# Shaping a nanobody against a ryanodine receptor Ryr domain-containing protein

A tyrosine sits in a loop at the edge of this site, next to helices bearing leucines, alanines and acidic side chains. The target is a ryanodine receptor Ryr domain-containing protein from Phycisphaerales, possibly just one domain of it, and the binder is a nanobody. All structures here are computed models, and every binding outcome is a prediction drawn from them.

Target sequence: MSRPRDVLPPDRLADAAEAALQAAVEFADHNNGAWVYPAALMGTPDQPDCLAPYTKWEIEQACEFLVRLGYIEKRAA

Starting nanobody: QVQLQESGGGLVQAGGSLRLSCAVSGSSLKLVQVDWYRQAPGKQRELVASLVLPRFTRYADSVKGRFTITRDNAKNTVYLQMNSLKPEDTAVYYCHATFLSDDEDNTLVDYWGQGTQVTVSS

A model of the two together, with the target as the first chain:
Amino acid sequence: MSRPRDVLPPDRLADAAEAALQAAVEFADHNNGAWVYPAALMGTPDQPDCLAPYTKWEIEQACEFLVRLGYIEKRAA
Amino acid sequence: QVQLQESGGGLVQAGGSLRLSCAVSGSSLKLVQVDWYRQAPGKQRELVASLVLPRFTRYADSVKGRFTITRDNAKNTVYLQMNSLKPEDTAVYYCHATFLSDDEDNTLVDYWGQGTQVTVSS
Repeated sequence: MSRPRDVLPPDRLADAAEAALQAAVEFADHNNGAWVYPAALMGTPDQPDCLAPYTKWEIEQACEFLVRLGYIEKRAA
Repeated sequence: QVQLQESGGGLVQAGGSLRLSCAVSGSSLKLVQVDWYRQAPGKQRELVASLVLPRFTRYADSVKGRFTITRDNAKNTVYLQMNSLKPEDTAVYYCHATFLSDDEDNTLVDYWGQGTQVTVSS
């Protein structure tokens, strides 16, 4: 029996990725250009509004997708 | 099936402008990235501009402030506006599109156009 896989629909993945990039840009604007992995903002008091429609898992998928595109770096170990 | 049709190239004097178009057809997949590359004779193909998702752009240092990549979703077309052209911009310009597959793990699929010649005379 094959294991079910959680896969975001492509349109939702792309929308979540745009929101994740926007959140990173807003963070950098308010923090002297400092970069943040966008999923790290989920559930924090300073979570940007653009992330509100998404769960943490969805933003994690979006960040991994952005890493595959080469637009953000992998989360540090 | 997927076709990328570049147009808008030609001969222009230094200091002039051109707008390249890349019309995307033949795919139901989500277009997530479009790049413009260029290749001058005897040189390797180089990235000129990228548009990732609807609005995030990157540019090669040699073209920043002169070139602008934009997308018209209604026409499914991506543009490269090239201003203040220099003889060094002479090259074949290629459109490159990346799509998000809707099968198995959201894999990426990419396609190249055939290219359009831009020649900038001094």

Numbering runs sequentially along each chain, without an antibody scheme. Mutations are always in the nanobody, and each design is built on and compared with the template, the best design so far.

At the start, the nanobody's CDR1 forms a salt bridge from Lys30 to target Asp11. CDR2 lies along the helix carrying target Glu18 and reaches Tyr71, while CDR3 rests against target Phe65, Arg68 and Leu69.

## 1. Positions 32 and 55

Tyrosines in place of Val32 in CDR1 and Arg55 in CDR2 are predicted to impair binding severely. In the template, Val32 touches target Phe65 and Arg55 forms a salt bridge with target Glu18. The mutant has no reliable modeled pose, so neither the added bulk nor the lost charge can be singled out.

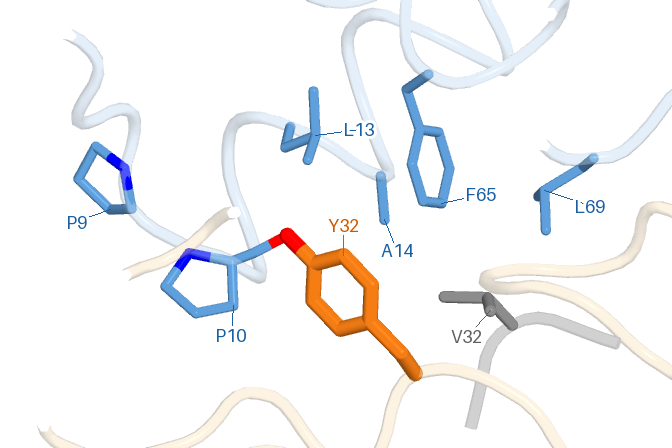
Tyrosine in place of Val32 near target Pro10, Leu13 and Phe65, with the old side chain gray, the new one orange and target residues blue. Dashes in these pictures mark polar contacts in a single prediction; the text goes by what most predictions agree on, which may be fewer bonds.

## 2. Position 58

Isoleucine in place of Arg58 in CDR2 gives a poorer predicted binder. Arginine lies against target Tyr71 and hydrogen-bonds to the backbone of Gly70 and Tyr71. Isoleucine cannot make such bonds with its side chain, which may matter, but its pose is too uncertain to tell.

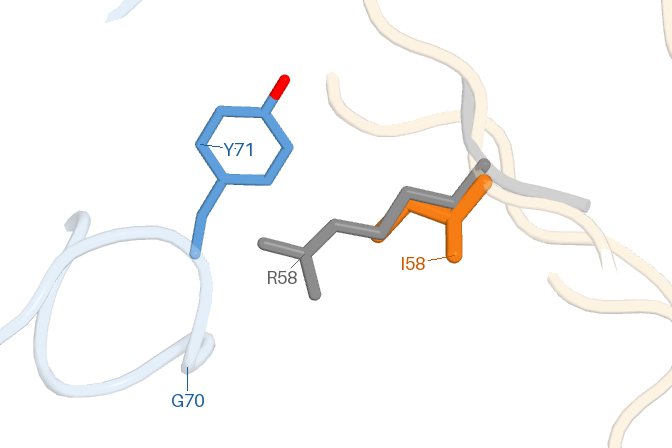
Isoleucine in place of Arg58, with target Gly70 and Tyr71.

## 3. Positions 54 and 101

Lysine in place of Pro54 in CDR2, with phenylalanine in place of Ser101 in CDR3, is predicted to improve binding. Lysine keeps proline's contact with target Glu18 and adds a backbone hydrogen bond to it, plausibly because proline lacks an amide hydrogen to donate. Residue 101 only grazes target Pro10 before and after. The contacts point toward lysine, but the mutations share the credit, and both enter the template.

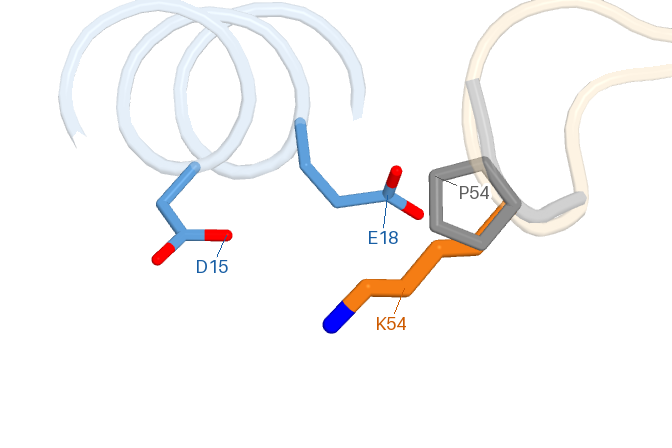
Lysine in place of Pro54, with target Asp15 and Glu18.

## 4. Position 104

Aspartate in place of Glu104 in CDR3 leaves predicted binding about the same. Glutamate rests on target Arg3 and Pro4, whereas the shorter acid forms a salt bridge with Arg5. Trading partners along this terminal stretch seems to bring no net gain, and Glu104 stays.

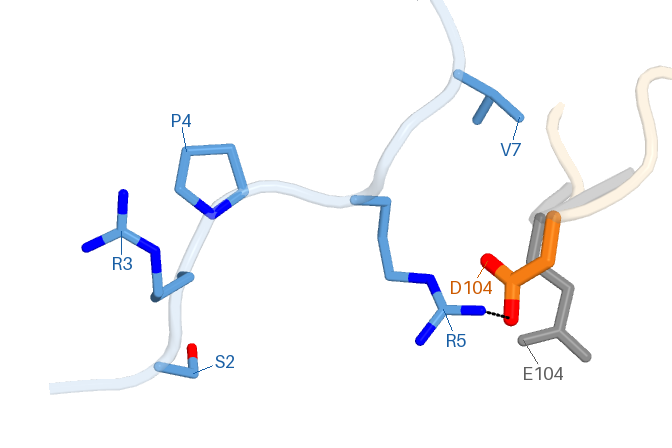
Aspartate in place of Glu104, with target Arg3, Pro4 and Arg5.

## 5. Position 58

With lysine in place of Arg58, little change in binding is expected. Lysine still touches target Tyr71 but loses the hydrogen bond to its backbone, and the bond from nanobody Asn106 to target Leu8 also disappears. Given the isoleucine result, length or positive charge may count for more here than a particular bond. The template keeps arginine.

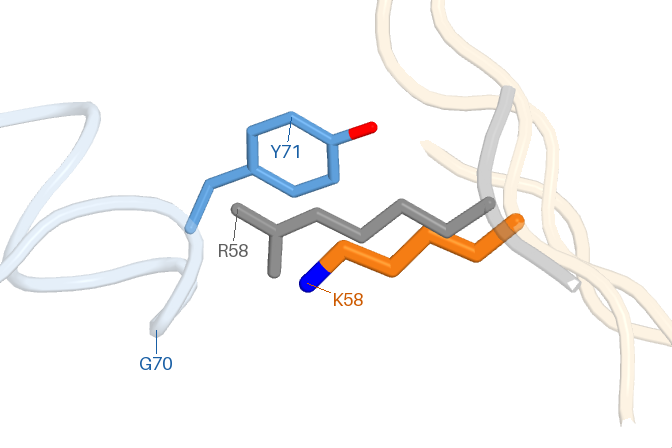
Lysine in place of Arg58, with target Gly70 and Tyr71.

## 6. Position 54

Asparagine in place of Lys54 is expected to hurt binding. Lysine's packing and backbone hydrogen bond with target Glu18 vanish, leaving no lasting contact. Asparagine has an amide hydrogen too, so simply replacing proline appears insufficient. A long, positive side chain probably suits this acidic patch, and Lys54 stays.

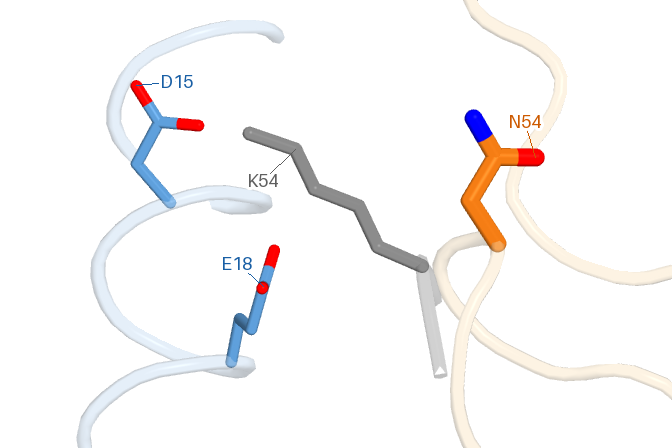
Asparagine in place of Lys54, with target Asp15 and Glu18.

## 7. Position 106

Glutamine in place of Asn106 in CDR3 makes a better predicted binder. Both hydrogen-bond to the backbone of target Leu8 and use their own backbone to bond with Arg68. Glutamine's packing moves from target Leu13 to Val7, and nanobody Lys30 gains contact with target Pro10. The extra methylene may let the amide fit more comfortably. Gln106 joins the template.

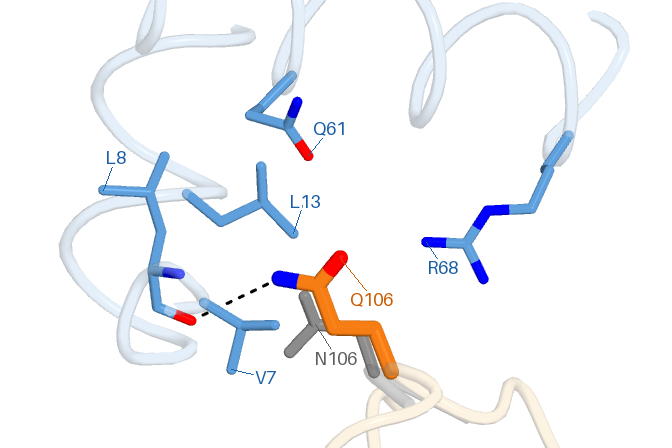
Glutamine in place of Asn106, with target Val7, Leu8, Leu13 and Arg68.

## 8. Position 53

A large loss of binding is predicted for glutamate in place of Leu53 in CDR2. Leucine covers target Ala14, Ala17 and Glu18. Glutamate loses Ala17 and brings its negative charge close to Glu18, so repulsion and poorer hydrophobic cover are likely causes. A new contact between nanobody Gln33 and target Leu69 does not compensate, and Leu53 stays.

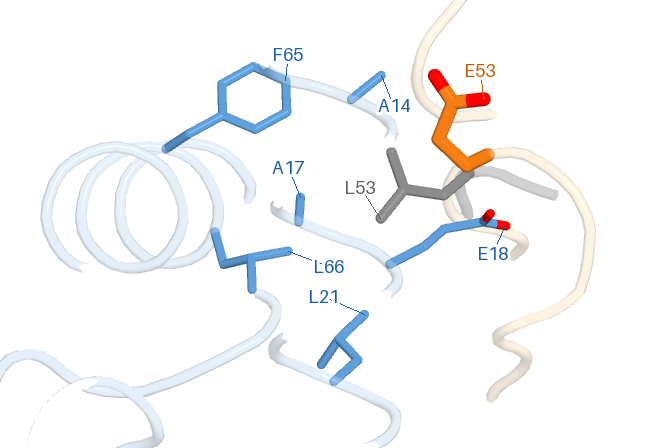
Glutamate in place of Leu53, with target Ala14, Ala17 and Glu18.

## 9. Position 33

Leucine in place of Gln33 in CDR1 makes no clear difference to predicted binding. Glutamine only brushes target Leu69, while leucine settles against it. The pairing is chemically reasonable but apparently adds little, and the template keeps Gln33.

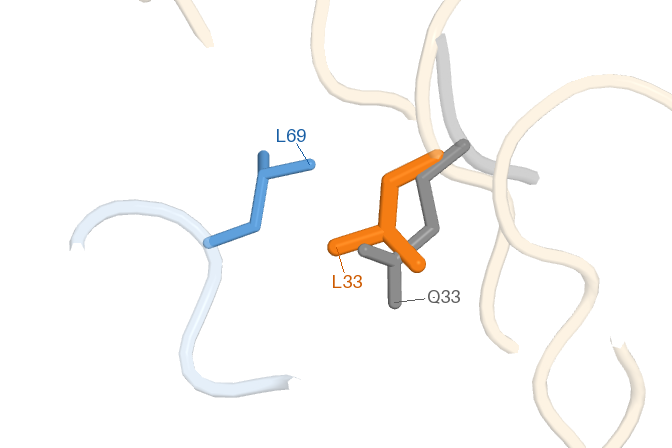
Leucine in place of Gln33, with target Leu69.

## 10. Position 100

Phenylalanine in place of Leu100 in CDR3 is expected to hurt binding badly. The ring keeps leucine's contacts with target Pro10 and Phe65 and adds Leu13, while nanobody Gln106 loses its hydrogen bond to target Leu8. Crowding is possible, though these contacts do not explain so large a drop. Leu100 stays.

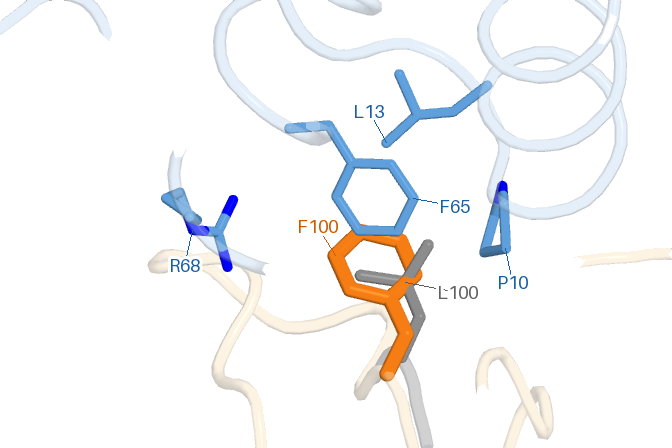
Phenylalanine in place of Leu100, with target Pro10, Leu13 and Phe65.

## 11. Position 52

Phenylalanine in place of Val52 in CDR2 is predicted to improve binding. Valine touches only target Tyr71, but the ring also reaches Leu21, Leu66 and Leu69, apparently filling a hydrophobic hollow. Nanobody Gln33 gains a hydrogen bond to target Tyr71, and Arg55 gains a backbone hydrogen bond to target Glu18. The bond from Gln106 to target Leu8 is lost here too, so it seems dispensable. Phe52 enters the template.

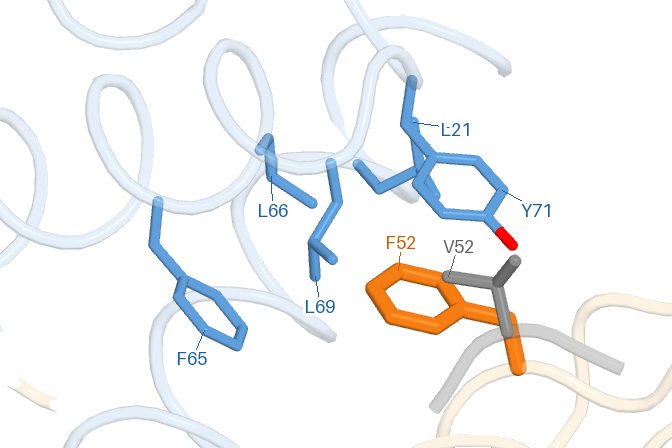
Phenylalanine in place of Val52, with target Leu21, Leu66, Leu69 and Tyr71.

## 12. Position 55

Predicted binding holds roughly steady with serine in place of Arg55. Arginine's packing and salt bridge with target Glu18 go, as does its hydrogen bond to Gln22. Serine keeps the backbone bond to Glu18 and adds one from its hydroxyl, which may be enough. The charge looks optional, although Arg55 remains in the template.

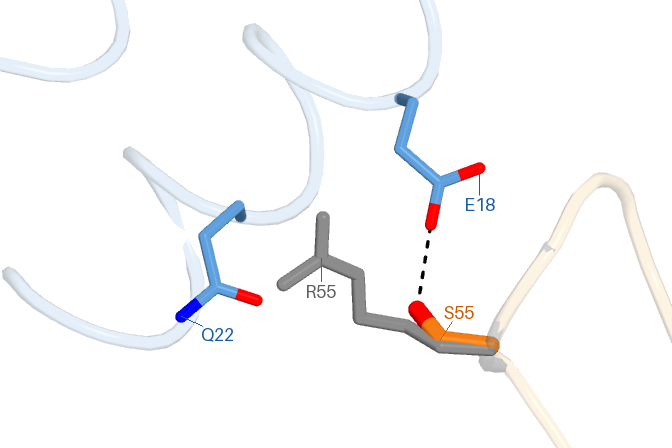
Serine in place of Arg55, with target Glu18 and Gln22.

## 13. Positions 28 and 109

Threonine in place of Ser28 in CDR1 and leucine in place of Val109 in CDR3 together leave predicted binding essentially unchanged. Neither position keeps in contact with the target before or after, which fits the outcome. Neither mutation is carried forward.

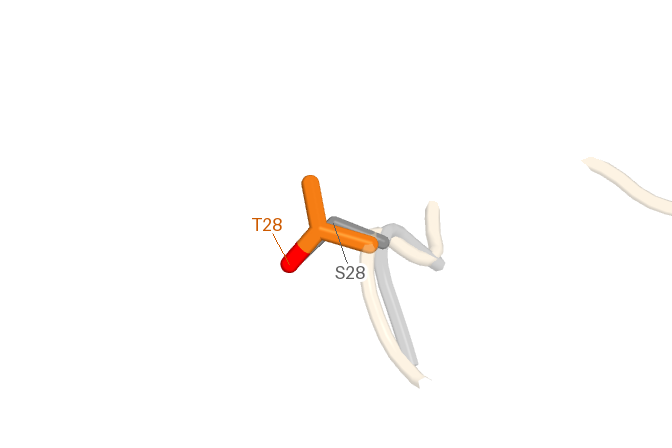
Threonine in place of Ser28, with no target residue close enough to be drawn.

## 14. Positions 53 and 58

Phenylalanine in place of Leu53, with leucine in place of Arg58, yields a far poorer predicted binder. Phe53 keeps leucine's contacts and spreads onto target Leu21, Phe65, Leu66, Leu69 and Tyr71, while nanobody Phe52 loses its hold on those leucines. The rings seem to compete for the same hollow. Leu58 also gives up arginine's faint contact with Tyr71, so the cause may be shared. Both mutations are dropped.

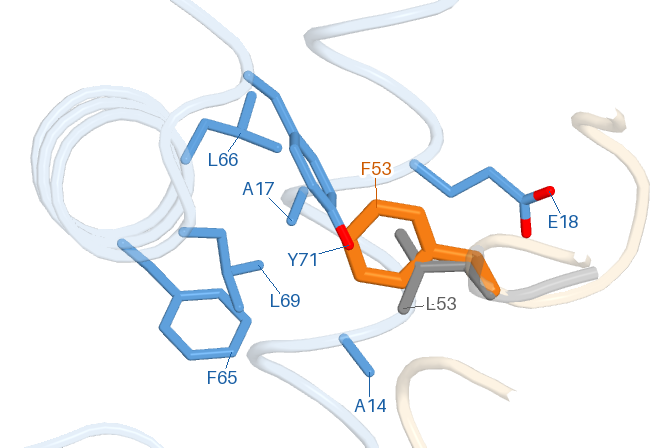
Phenylalanine in place of Leu53, with target Ala17, Glu18, Phe65, Leu66, Leu69 and Tyr71.

## 15. Position 50

Aspartate in place of Ser50 in CDR2 is predicted to impair binding. Serine has no lasting target contact, whereas aspartate hydrogen-bonds to target Tyr71. That contact does not explain the loss, although stripping water from a charged group may cost more than the bond repays. Ser50 stays.

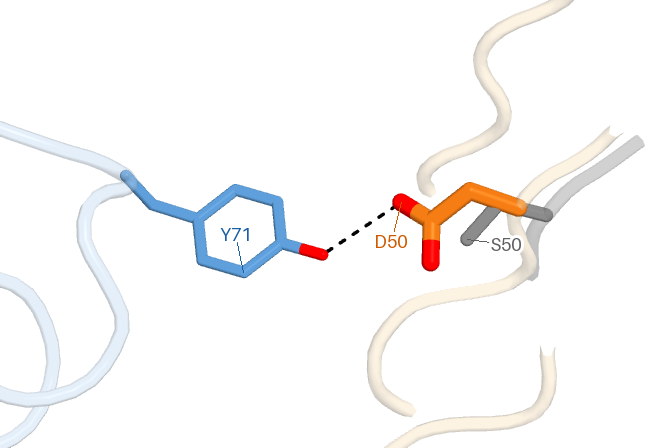
Aspartate in place of Ser50, with target Tyr71.

## 16. Positions 56 and 100

Leucine in place of Phe56 in CDR2 and threonine in place of Leu100 are together expected to hurt binding greatly. Leu56 holds target Glu18 and Leu21 but loses Gln22, while Thr100 leaves Pro10 and Phe65 and only skims Leu69. The pose shifts: nanobody Lys54 picks up target Ala14, but Lys30 loses its salt bridge to Asp11 and Leu53 loses Ala17. Shrinking both side chains may unseat the nanobody, though their effects cannot be separated. Neither is kept.

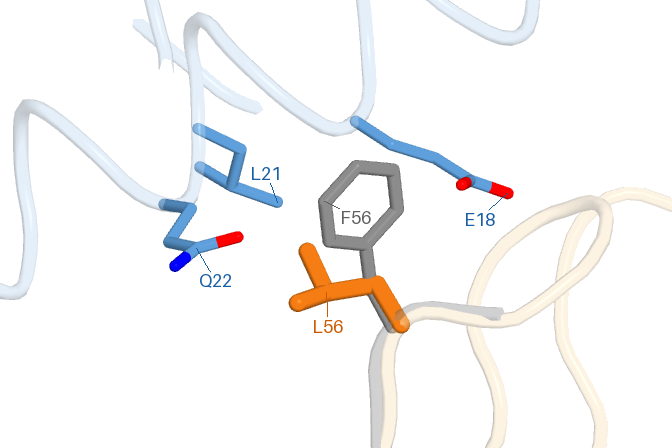
Leucine in place of Phe56, with target Glu18, Leu21 and Gln22 and the old binder laid onto the new pose.

## 17. Position 58

Lysine in place of Arg58, now alongside Gln106 and Phe52, again has no clear effect on predicted binding. Arginine by now only grazes target Tyr71, and lysine makes no lasting contact, so there seems little to lose. Nanobody Arg55 also gives up its packing and backbone bond with target Glu18. The template keeps Arg58.

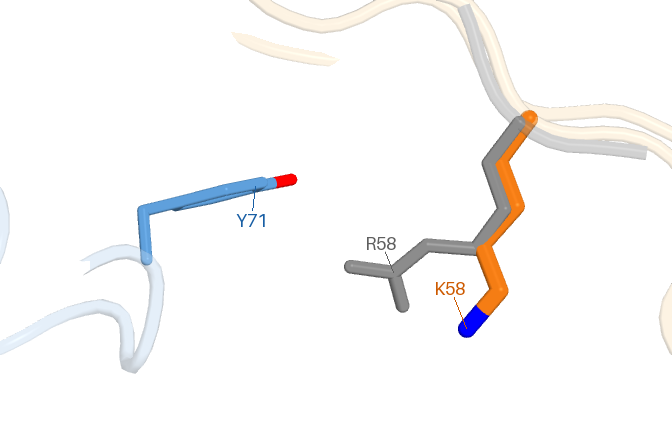
Lysine in place of Arg58, with target Tyr71.

## What this target wants

The best design overall is design 11, which carries Phe52, Lys54, Phe101 and Gln106. It is a far better predicted binder than the starting nanobody, and its interface is modeled with confidence.

Final nanobody: QVQLQESGGGLVQAGGSLRLSCAVSGSSLKLVQVDWYRQAPGKQRELVASLFLKRFTRYADSVKGRFTITRDNAKNTVYLQMNSLKPEDTAVYYCHATFLFDDEDQTLVDYWGQGTQVTVSS

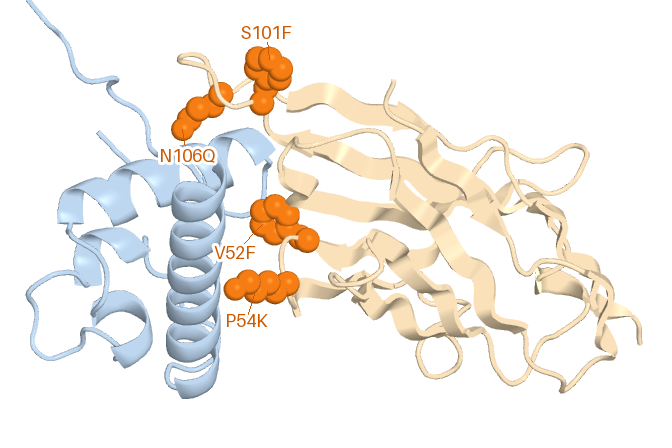
The whole final complex, with the target pale blue, the binder pale orange and side chains that differ from the start as orange spheres.

The predictions favor a hydrophobic center with carefully matched sizes. Nanobody position 52 suits an aromatic ring against target Leu21, Leu66, Leu69 and Tyr71. Leucine suits position 53, over target Ala14 and Ala17, and position 100, against Pro10 and Phe65. Phe56 on target Leu21 and Gln22, and Leu108 on Phe65, Arg68 and Leu69, complete the modeled packing, though neither is tested alone.

Around that center, the predictions favor lysine at 54, which forms a salt bridge with target Asp15 in the final model, and glutamine at 106, beside target Val7 and Arg68. Lys30 pairs with target Asp11 but is never varied. Position 58 accepts arginine or lysine, and position 55 tolerates serine.

The models argue against acids at 50 and 53, asparagine at 54, isoleucine at 58 and phenylalanine at 100. With less certainty, they also discourage a second ring beside Phe52 and shrinking 56 and 100 together. On this target, extra contacts alone do not make a better predicted binder: a larger side chain appears to help only where there is room for it.